# A nanobody against a lipoyl-binding domain

The target is a bacterial lipoyl-binding domain-containing protein, possibly just one domain of it.

Target sequence: MHSTVSRVAVEVGDSVKAGDVVIVLEAMKMEYTVTSPYAGVVTGLPAAEGSTVEGGAILAVIEEKDEQ

Starting nanobody: QVQLVESGGGLVQPGGSLRLSCAASGSNFRLNSNGWYRQAPGKQRELVAHIFSGGGTDYADSVKGRFTISRDNAKNTVYLQMNSLKPEDTAVYYCNEVHRDGNKVILRVNGQYESWGQGTQVTVSS

Backbone model:
């Protein structure tokens, strides 16, 4: 299934919290938000706004902040 | 096939305590991280607590000092000890597992980088 990256809400180096929007995808006139599952730092962001992505494509990488 | 099964919910009076359990199977539990979320009727699901694979924890401000998240790697189980319960804690509580590669999660189109339980009801009523 092909999707369009309609929005990239973060930049590499940004801190995010659980639930923060990272990427918005659009397919078949529907939006799908991709959120961070935990507090962390964006360390990879290969998805570009306006690009087409396929299932399994990497959108973002969130590194956990292990504060032990 | 990751499965998460919550238990321990119920009806409790204000000021009371409950201990939620979430048993995981089919995953590399020790290397992943876990969270508890809750959703009250008409509200968005919110993070309650998260425990990282290294043992660090993160709590919602509304539960700090009252709730404790913990893990038992031998039993593949994550717990939420809920003390000093208030009516505003009433919600369906969901456990979650974030599937990681080292210390990071890779977010993919239609990827299953996290798993969810079906939820357990907690009701705090006077």

The site includes the target's Pro37 and Tyr38 and the strands and loop from Val53 to Glu64. The nanobody's CDR3 runs along that stretch, pairing backbone to backbone. Numbering is sequential along each chain, with no antibody scheme.

All structures and outcomes here are computed predictions, untested by experiment. Each candidate carries mutations in the binder and is compared with the parent sequence, the best design so far.

## CDR3 and the neighbouring loops

S53R and G56T alter CDR2, while V98E and H99Q alter CDR3. Of the original residues, only Val98 makes firm contact, against target Pro37 and Tyr38. What happens to complex formation?

It is predicted to be strongly disfavoured, with no reliable pose. A charge against those two rings may be costly, but the four mutations cannot be separated.

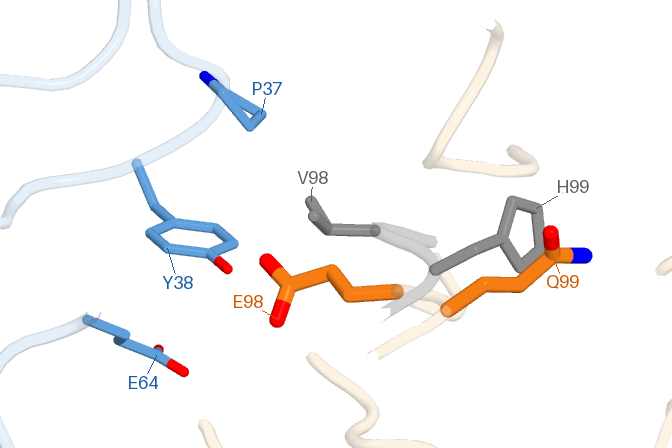
V98E and H99Q near Pro37, Tyr38 and Glu64, with old side chains gray, new ones orange and target residues blue. Only one of the repeated predictions is pictured each time, with dashes for its possible hydrogen bonds; some don't hold up in repeat predictions, and the text doesn't count them.

Binder Ile106 rests on target Ile58. What is the predicted effect of I106F?

None. The ring keeps that contact and also reaches target Val61, suggesting room for a larger hydrophobic group but little reward for it.

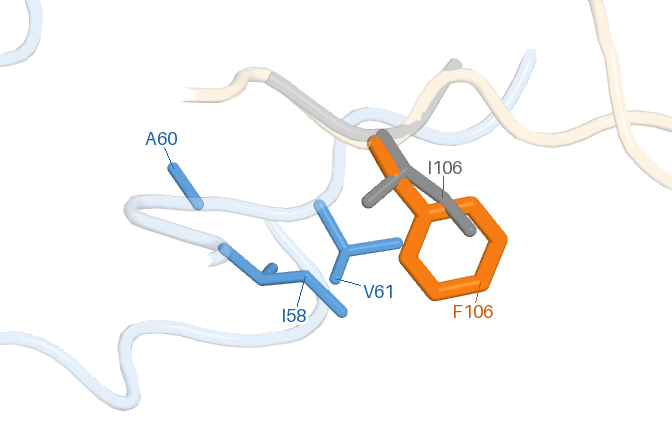
I106F beside target Ile58, Ala60 and Val61.

Binder Val109 packs against target Leu25, Val53, Glu54, Gly55 and Leu59. Does predicted binding fall with V109A?

No, it stays about level. Alanine keeps only the Gly55 and Leu59 packing, but the backbones of binder residues 109 and 110 now hydrogen-bond to target Gly55, which may compensate.

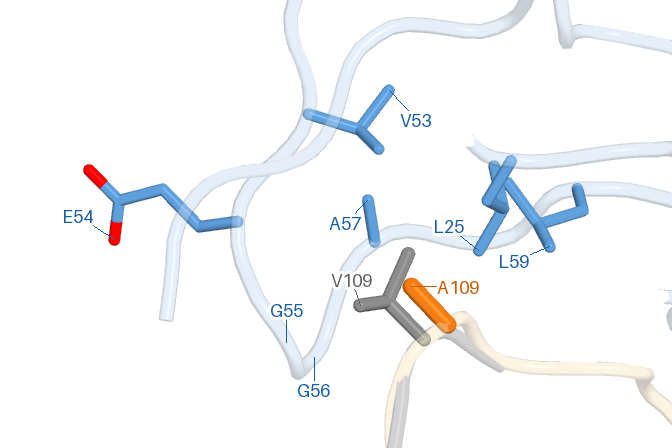
V109A with target Leu25, Val53 to Ala57, and Leu59.

Now V109A joins G56S, V105A and R108T. Binder Gly56 only grazes the target, Val105 sits against its Pro37, Tyr38 and Ile62, and Arg108 lies along its Gly56 to Ile58. Is this candidate predicted to bind more strongly?

Yes, it appears to, and it becomes the parent sequence. Ala105 packs only against Tyr38 but keeps its backbone hydrogen bonds. Thr108 preserves arginine's packing while losing a hydrogen bond, and binder Ile106 gains target Val61. Smaller side chains may let the backbones settle together, though no single mutation can be credited from this comparison.

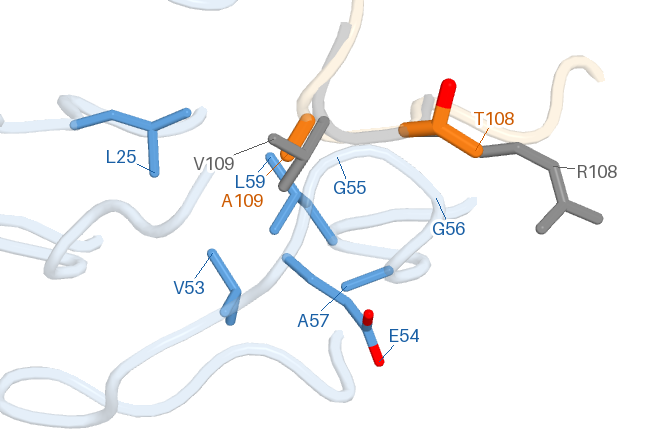
V109A and R108T with target Leu25, Val53 to Ala57, and Leu59.

Take F52Y, K104R, L107T and A109S. Phe52 touches target Tyr38 and Glu64, Lys104 touches Val61 and Glu63, Leu107 nestles among Val34, Pro37, Ala60 and Ile62, and Ala109 meets Gly55 and Leu59. How does complex formation respond?

It is predicted to suffer greatly, and no dependable pose emerges. Polar threonine in leucine's hydrophobic niche is one plausible cause.

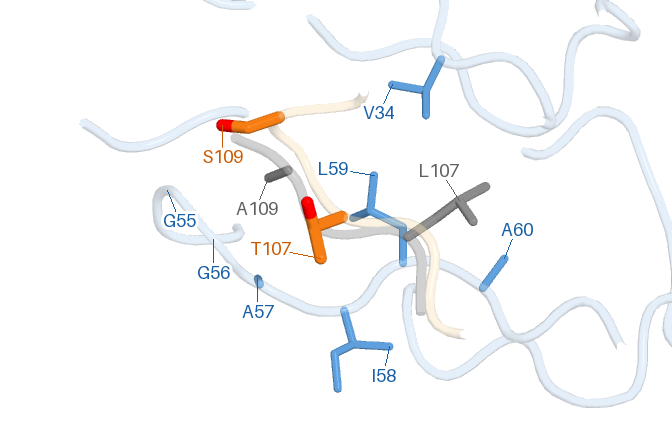
L107T and A109S near target Val34 and Gly55 to Ala60.

## The margins of the interface

Leu31, in CDR1, has no stable contact with the target. Which word describes the predicted effect of L31I?

Neutral. Isoleucine makes no lasting contact either, as suits a conservative swap away from the interface.

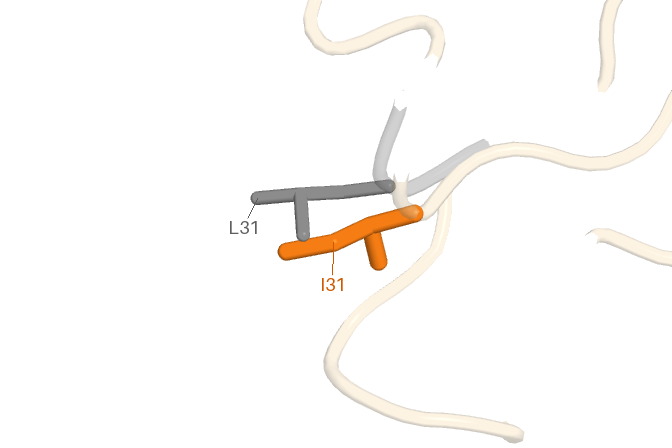
L31I, with no target residue close enough to draw.

Gln112, in CDR3, also lacks a stable contact. Does predicted binding drop with Q112P?

Yes, sharply, and the model cannot place the binder with confidence. Proline restricts the backbone and removes its amide hydrogen, so it may distort the loop that presents the contacting residues.

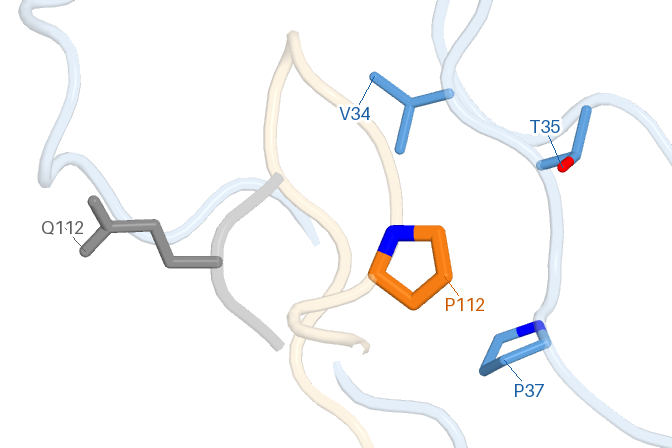
Q112P laid onto the parent's pose, near target Val34, Thr35 and Pro37.

## Along CDR3

Consider V98R, R100I, N110Y and Y113K. Val98 and Arg100 both lean on target Tyr38, and Arg100 forms a salt bridge with Glu64. Asn110 hydrogen-bonds to target Gly55, while Tyr113 brushes Val34 and Thr35. Is stronger binding predicted?

No, it appears far weaker, without a trustworthy pose. Position 98 again receives a charge, a possible liability among several.

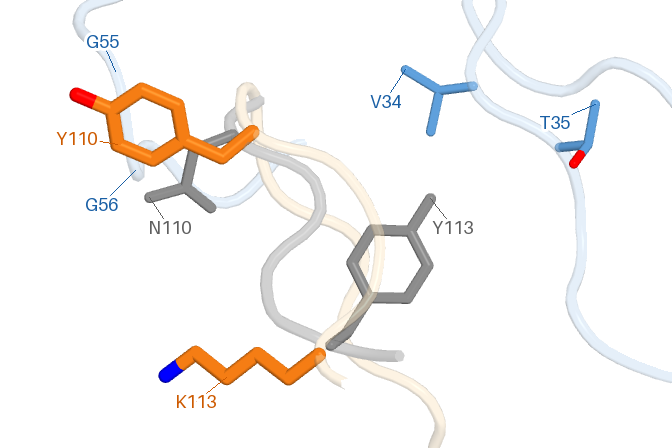
N110Y and Y113K near target Val34, Thr35, Gly55 and Gly56.

V98I, A105Q, I106M and T108V replace two residues touching target Tyr38 (Val98 and Ala105) and two touching Ile58 (Ile106 and Thr108). What follows for complex formation?

It is predicted to be heavily disfavoured, with no credible pose. Glutamine may crowd position 105, although its effect is not isolated.

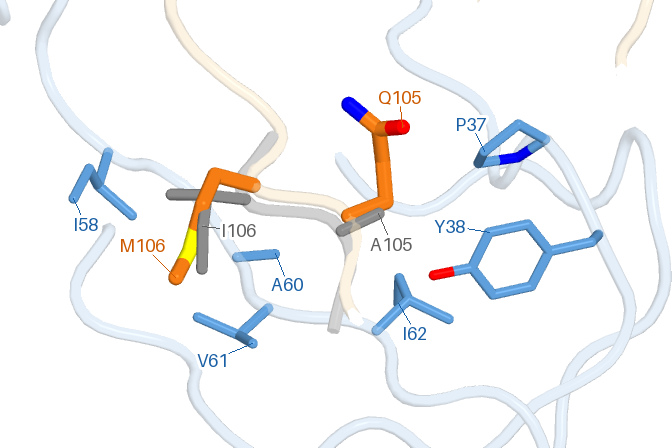
A105Q and I106M near target Pro37, Tyr38, Ile58 and Ala60 to Ile62.

S33W, N103R, I106V and L107A come together. Ser33 skims target Tyr38, Asn103 hydrogen-bonds to Glu63 and Glu64, Ile106 covers Ile58 and Val61, and Leu107 fills its hydrophobic niche. What is predicted for binding?

Collapse. No convincing pose remains. Alanine could leave the niche underfilled, or tryptophan could crowd Tyr38.

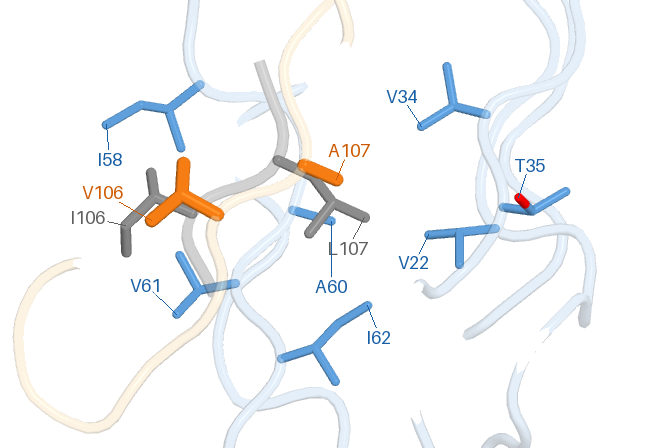
L107A and I106V near target Val22, Val34, Ile58 and Ile62.

In D58I, A105Y, T108S and A109H, the outgoing Asp58 grazes target Ala39, Ala105 adjoins Tyr38, and Thr108 and Ala109 follow the target's Gly55 loop. Does predicted binding go down?

Yes, steeply, leaving the pose uncertain. Rings replace two alanines where the backbones meet, so crowding is a reasonable guess.

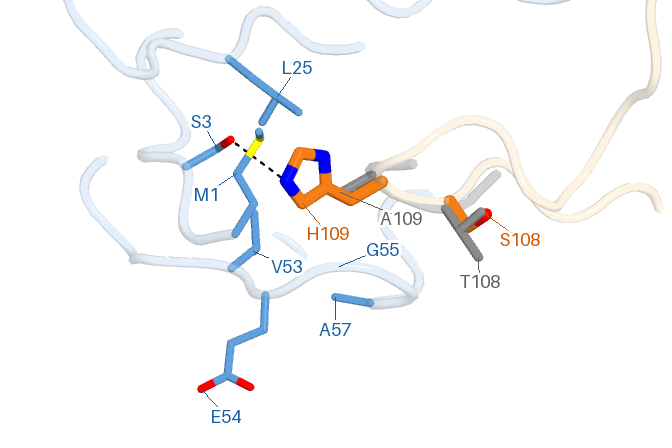
A109H and T108S near target Leu25, Val53 to Gly55, and Ala57.

Binder Ala105 packs on target Tyr38 and hydrogen-bonds through its backbone to Tyr38 and Ile62. Is A105V, which restores the starting residue, predicted to bind more strongly?

No, it appears weaker. Valine regains packing with target Pro37 and Ile62, but binder Ile106 loses Val61. The branched side chain may nudge the strand out of place. This isolates a preference for alanine despite its fewer contacts.

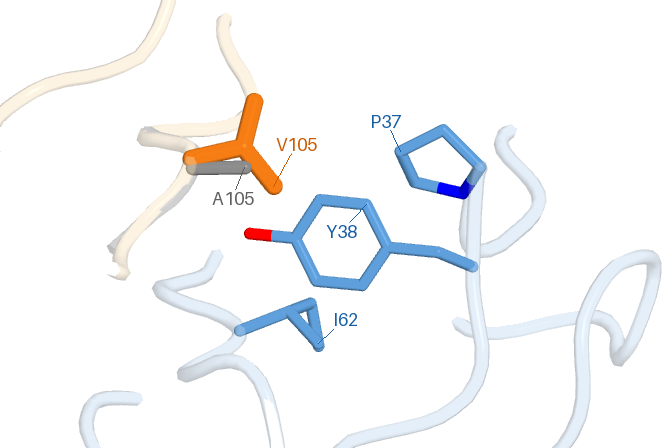
A105V beside target Pro37, Tyr38 and Ile62.

Asp101, in CDR3, makes no persistent contact with the target. What does D101I do to complex formation?

It is predicted to favour it, and the mutation is carried forward. Isoleucine makes no steady contact either, so contacts do not explain the gain. Removing a negative charge near an acidic target surface might help.

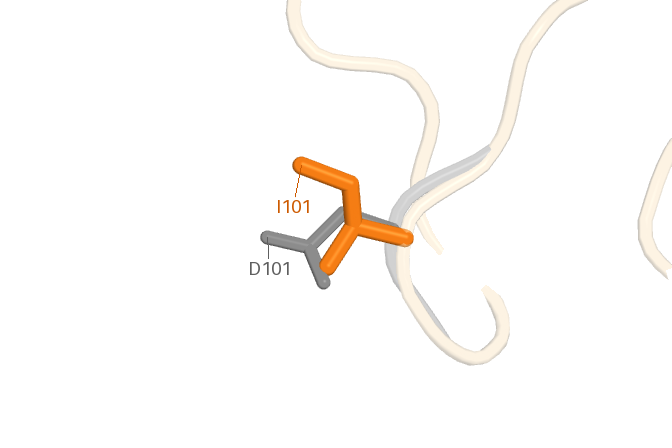
D101I, with no target residue near enough to show.

Binder Arg100 packs against target Tyr38 and Glu64, forming a salt bridge with the latter. What is predicted for R100L?

Improvement, and this candidate becomes the parent sequence. Leucine keeps both packing contacts without the salt bridge. Binder Ser53 now hydrogen-bonds to Glu64, and binder Phe52 reaches target Ala39, though Leu107 loses Pro37. The shorter side chain may cover Tyr38 while freeing Glu64 for CDR2.

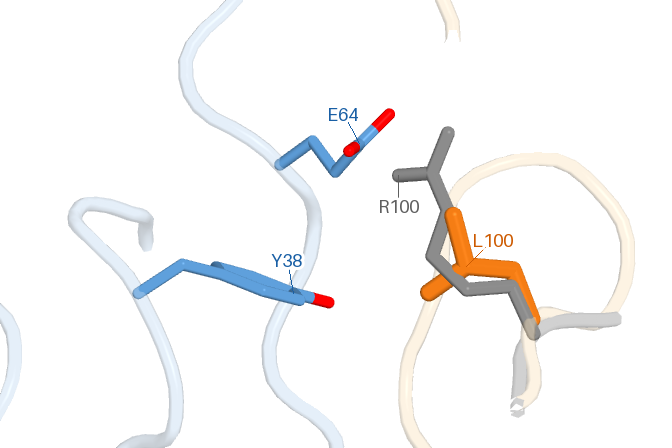
R100L beside target Tyr38 and Glu64.

## Around target Val34 and Glu63

Binder Tyr113 only brushes target Val34 and Thr35. Does predicted binding fall with Y113G?

Yes, it goes down. Glycine holds no contact, binder Thr108 loses target Ile58, and Ala109 loses Leu59. The tyrosine may therefore brace CDR3.

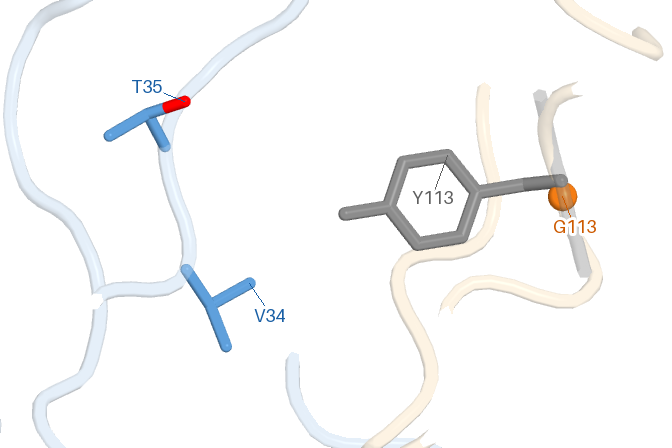
Y113G near target Val34 and Thr35.

Binder Leu107 sits among target Val34, Ala60 and Ile62. Is L107F predicted to bind more strongly?

No, it appears much weaker. Phenylalanine keeps the backbone hydrogen bonds and adds contacts with target Ser36 and Pro37, so lost contacts are not the explanation. The rigid ring may simply fit the niche poorly.

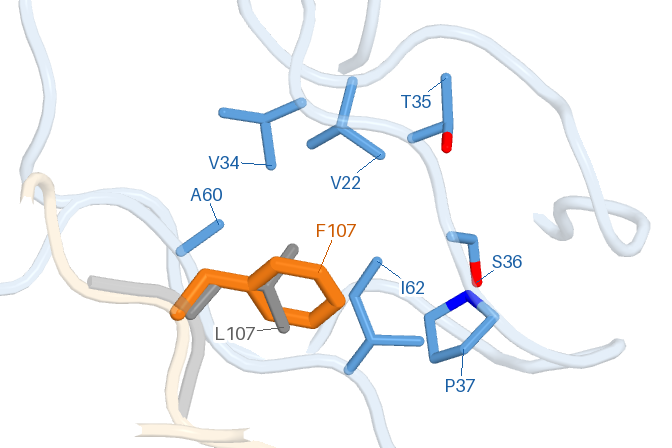
L107F among target Val22, Val34 to Pro37, Ala60 and Ile62.

S33Y, G55D, N103T and I106T span all three CDRs. Ser33 grazes target Tyr38 and Glu64, binder Gly55 has no stable contact, Asn103 meets Glu63 and Glu64, and Ile106 covers Ile58 and Val61. How does complex formation fare?

It is predicted to be strongly disfavoured, with no reliable pose. Reduced hydrophobic cover at 106 or added negative charge could contribute.

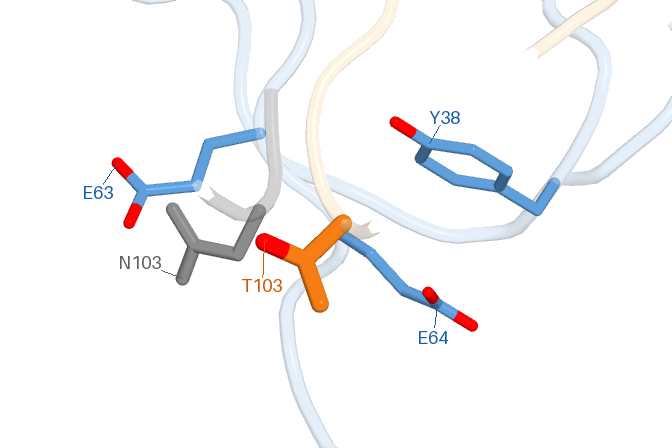
N103T near target Tyr38, Glu63 and Glu64.

Y113R changes the binder's tyrosine at the edge of target Val34 and Thr35. Which word describes the predicted effect on binding?

Decline, and a large one. Arginine finds no steady partner, and the same contacts with target Ile58 and Leu59 vanish as with glycine. Length alone apparently cannot replace the ring's support.

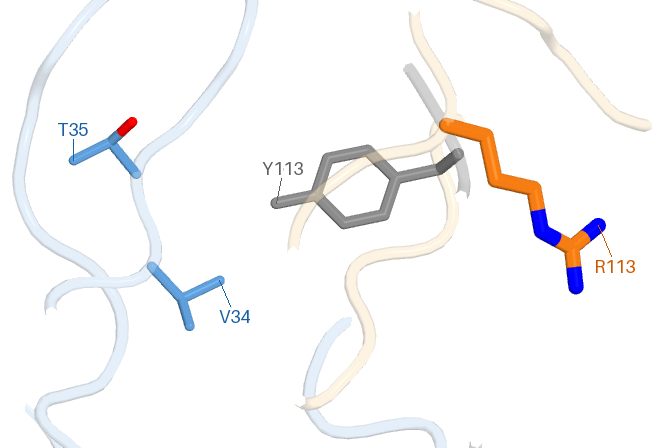
Y113R near target Val34 and Thr35.

## The interface as a whole

The best design carries G56S, R100L, D101I, V105A, R108T and V109A. It is predicted to bind far better than the starting nanobody, with a confidently modelled interface.

Final sequence: QVQLVESGGGLVQPGGSLRLSCAASGSNFRLNSNGWYRQAPGKQRELVAHIFSGGSTDYADSVKGRFTISRDNAKNTVYLQMNSLKPEDTAVYYCNEVHLIGNKAILTANGQYESWGQGTQVTVSS

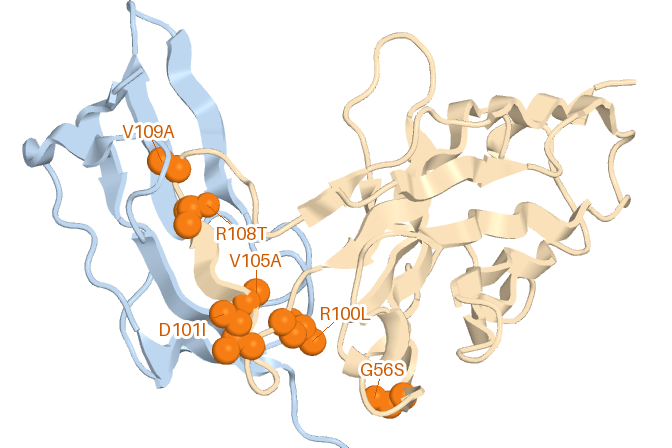
The final complex, with the target pale blue, the binder pale orange and side chains that differ from the start as orange spheres.

The predictions favour a CDR3 whose residues 103 to 110 pair with the target backbone between Gly55 and Glu64. Along it, they favour alanine at 105 and leucine at 107, accept isoleucine or phenylalanine at 106, and accommodate threonine at 108 and alanine at 109.

Around target Tyr38, the favoured design places binder His50, Phe52, Val98 and Leu100, with Ser53 hydrogen-bonding to target Glu64. Isoleucine is preferred to aspartate at 101, and tyrosine is worth keeping at 113, though neither makes much contact.

The predictions argue against valine at 105, phenylalanine at 107, proline at 112, and glycine or arginine at 113. Charge at 98, large residues at 105 and small ones at 107 are also suspect, but appear only alongside other mutations. Throughout, a close fit seems to matter more than additional contacts.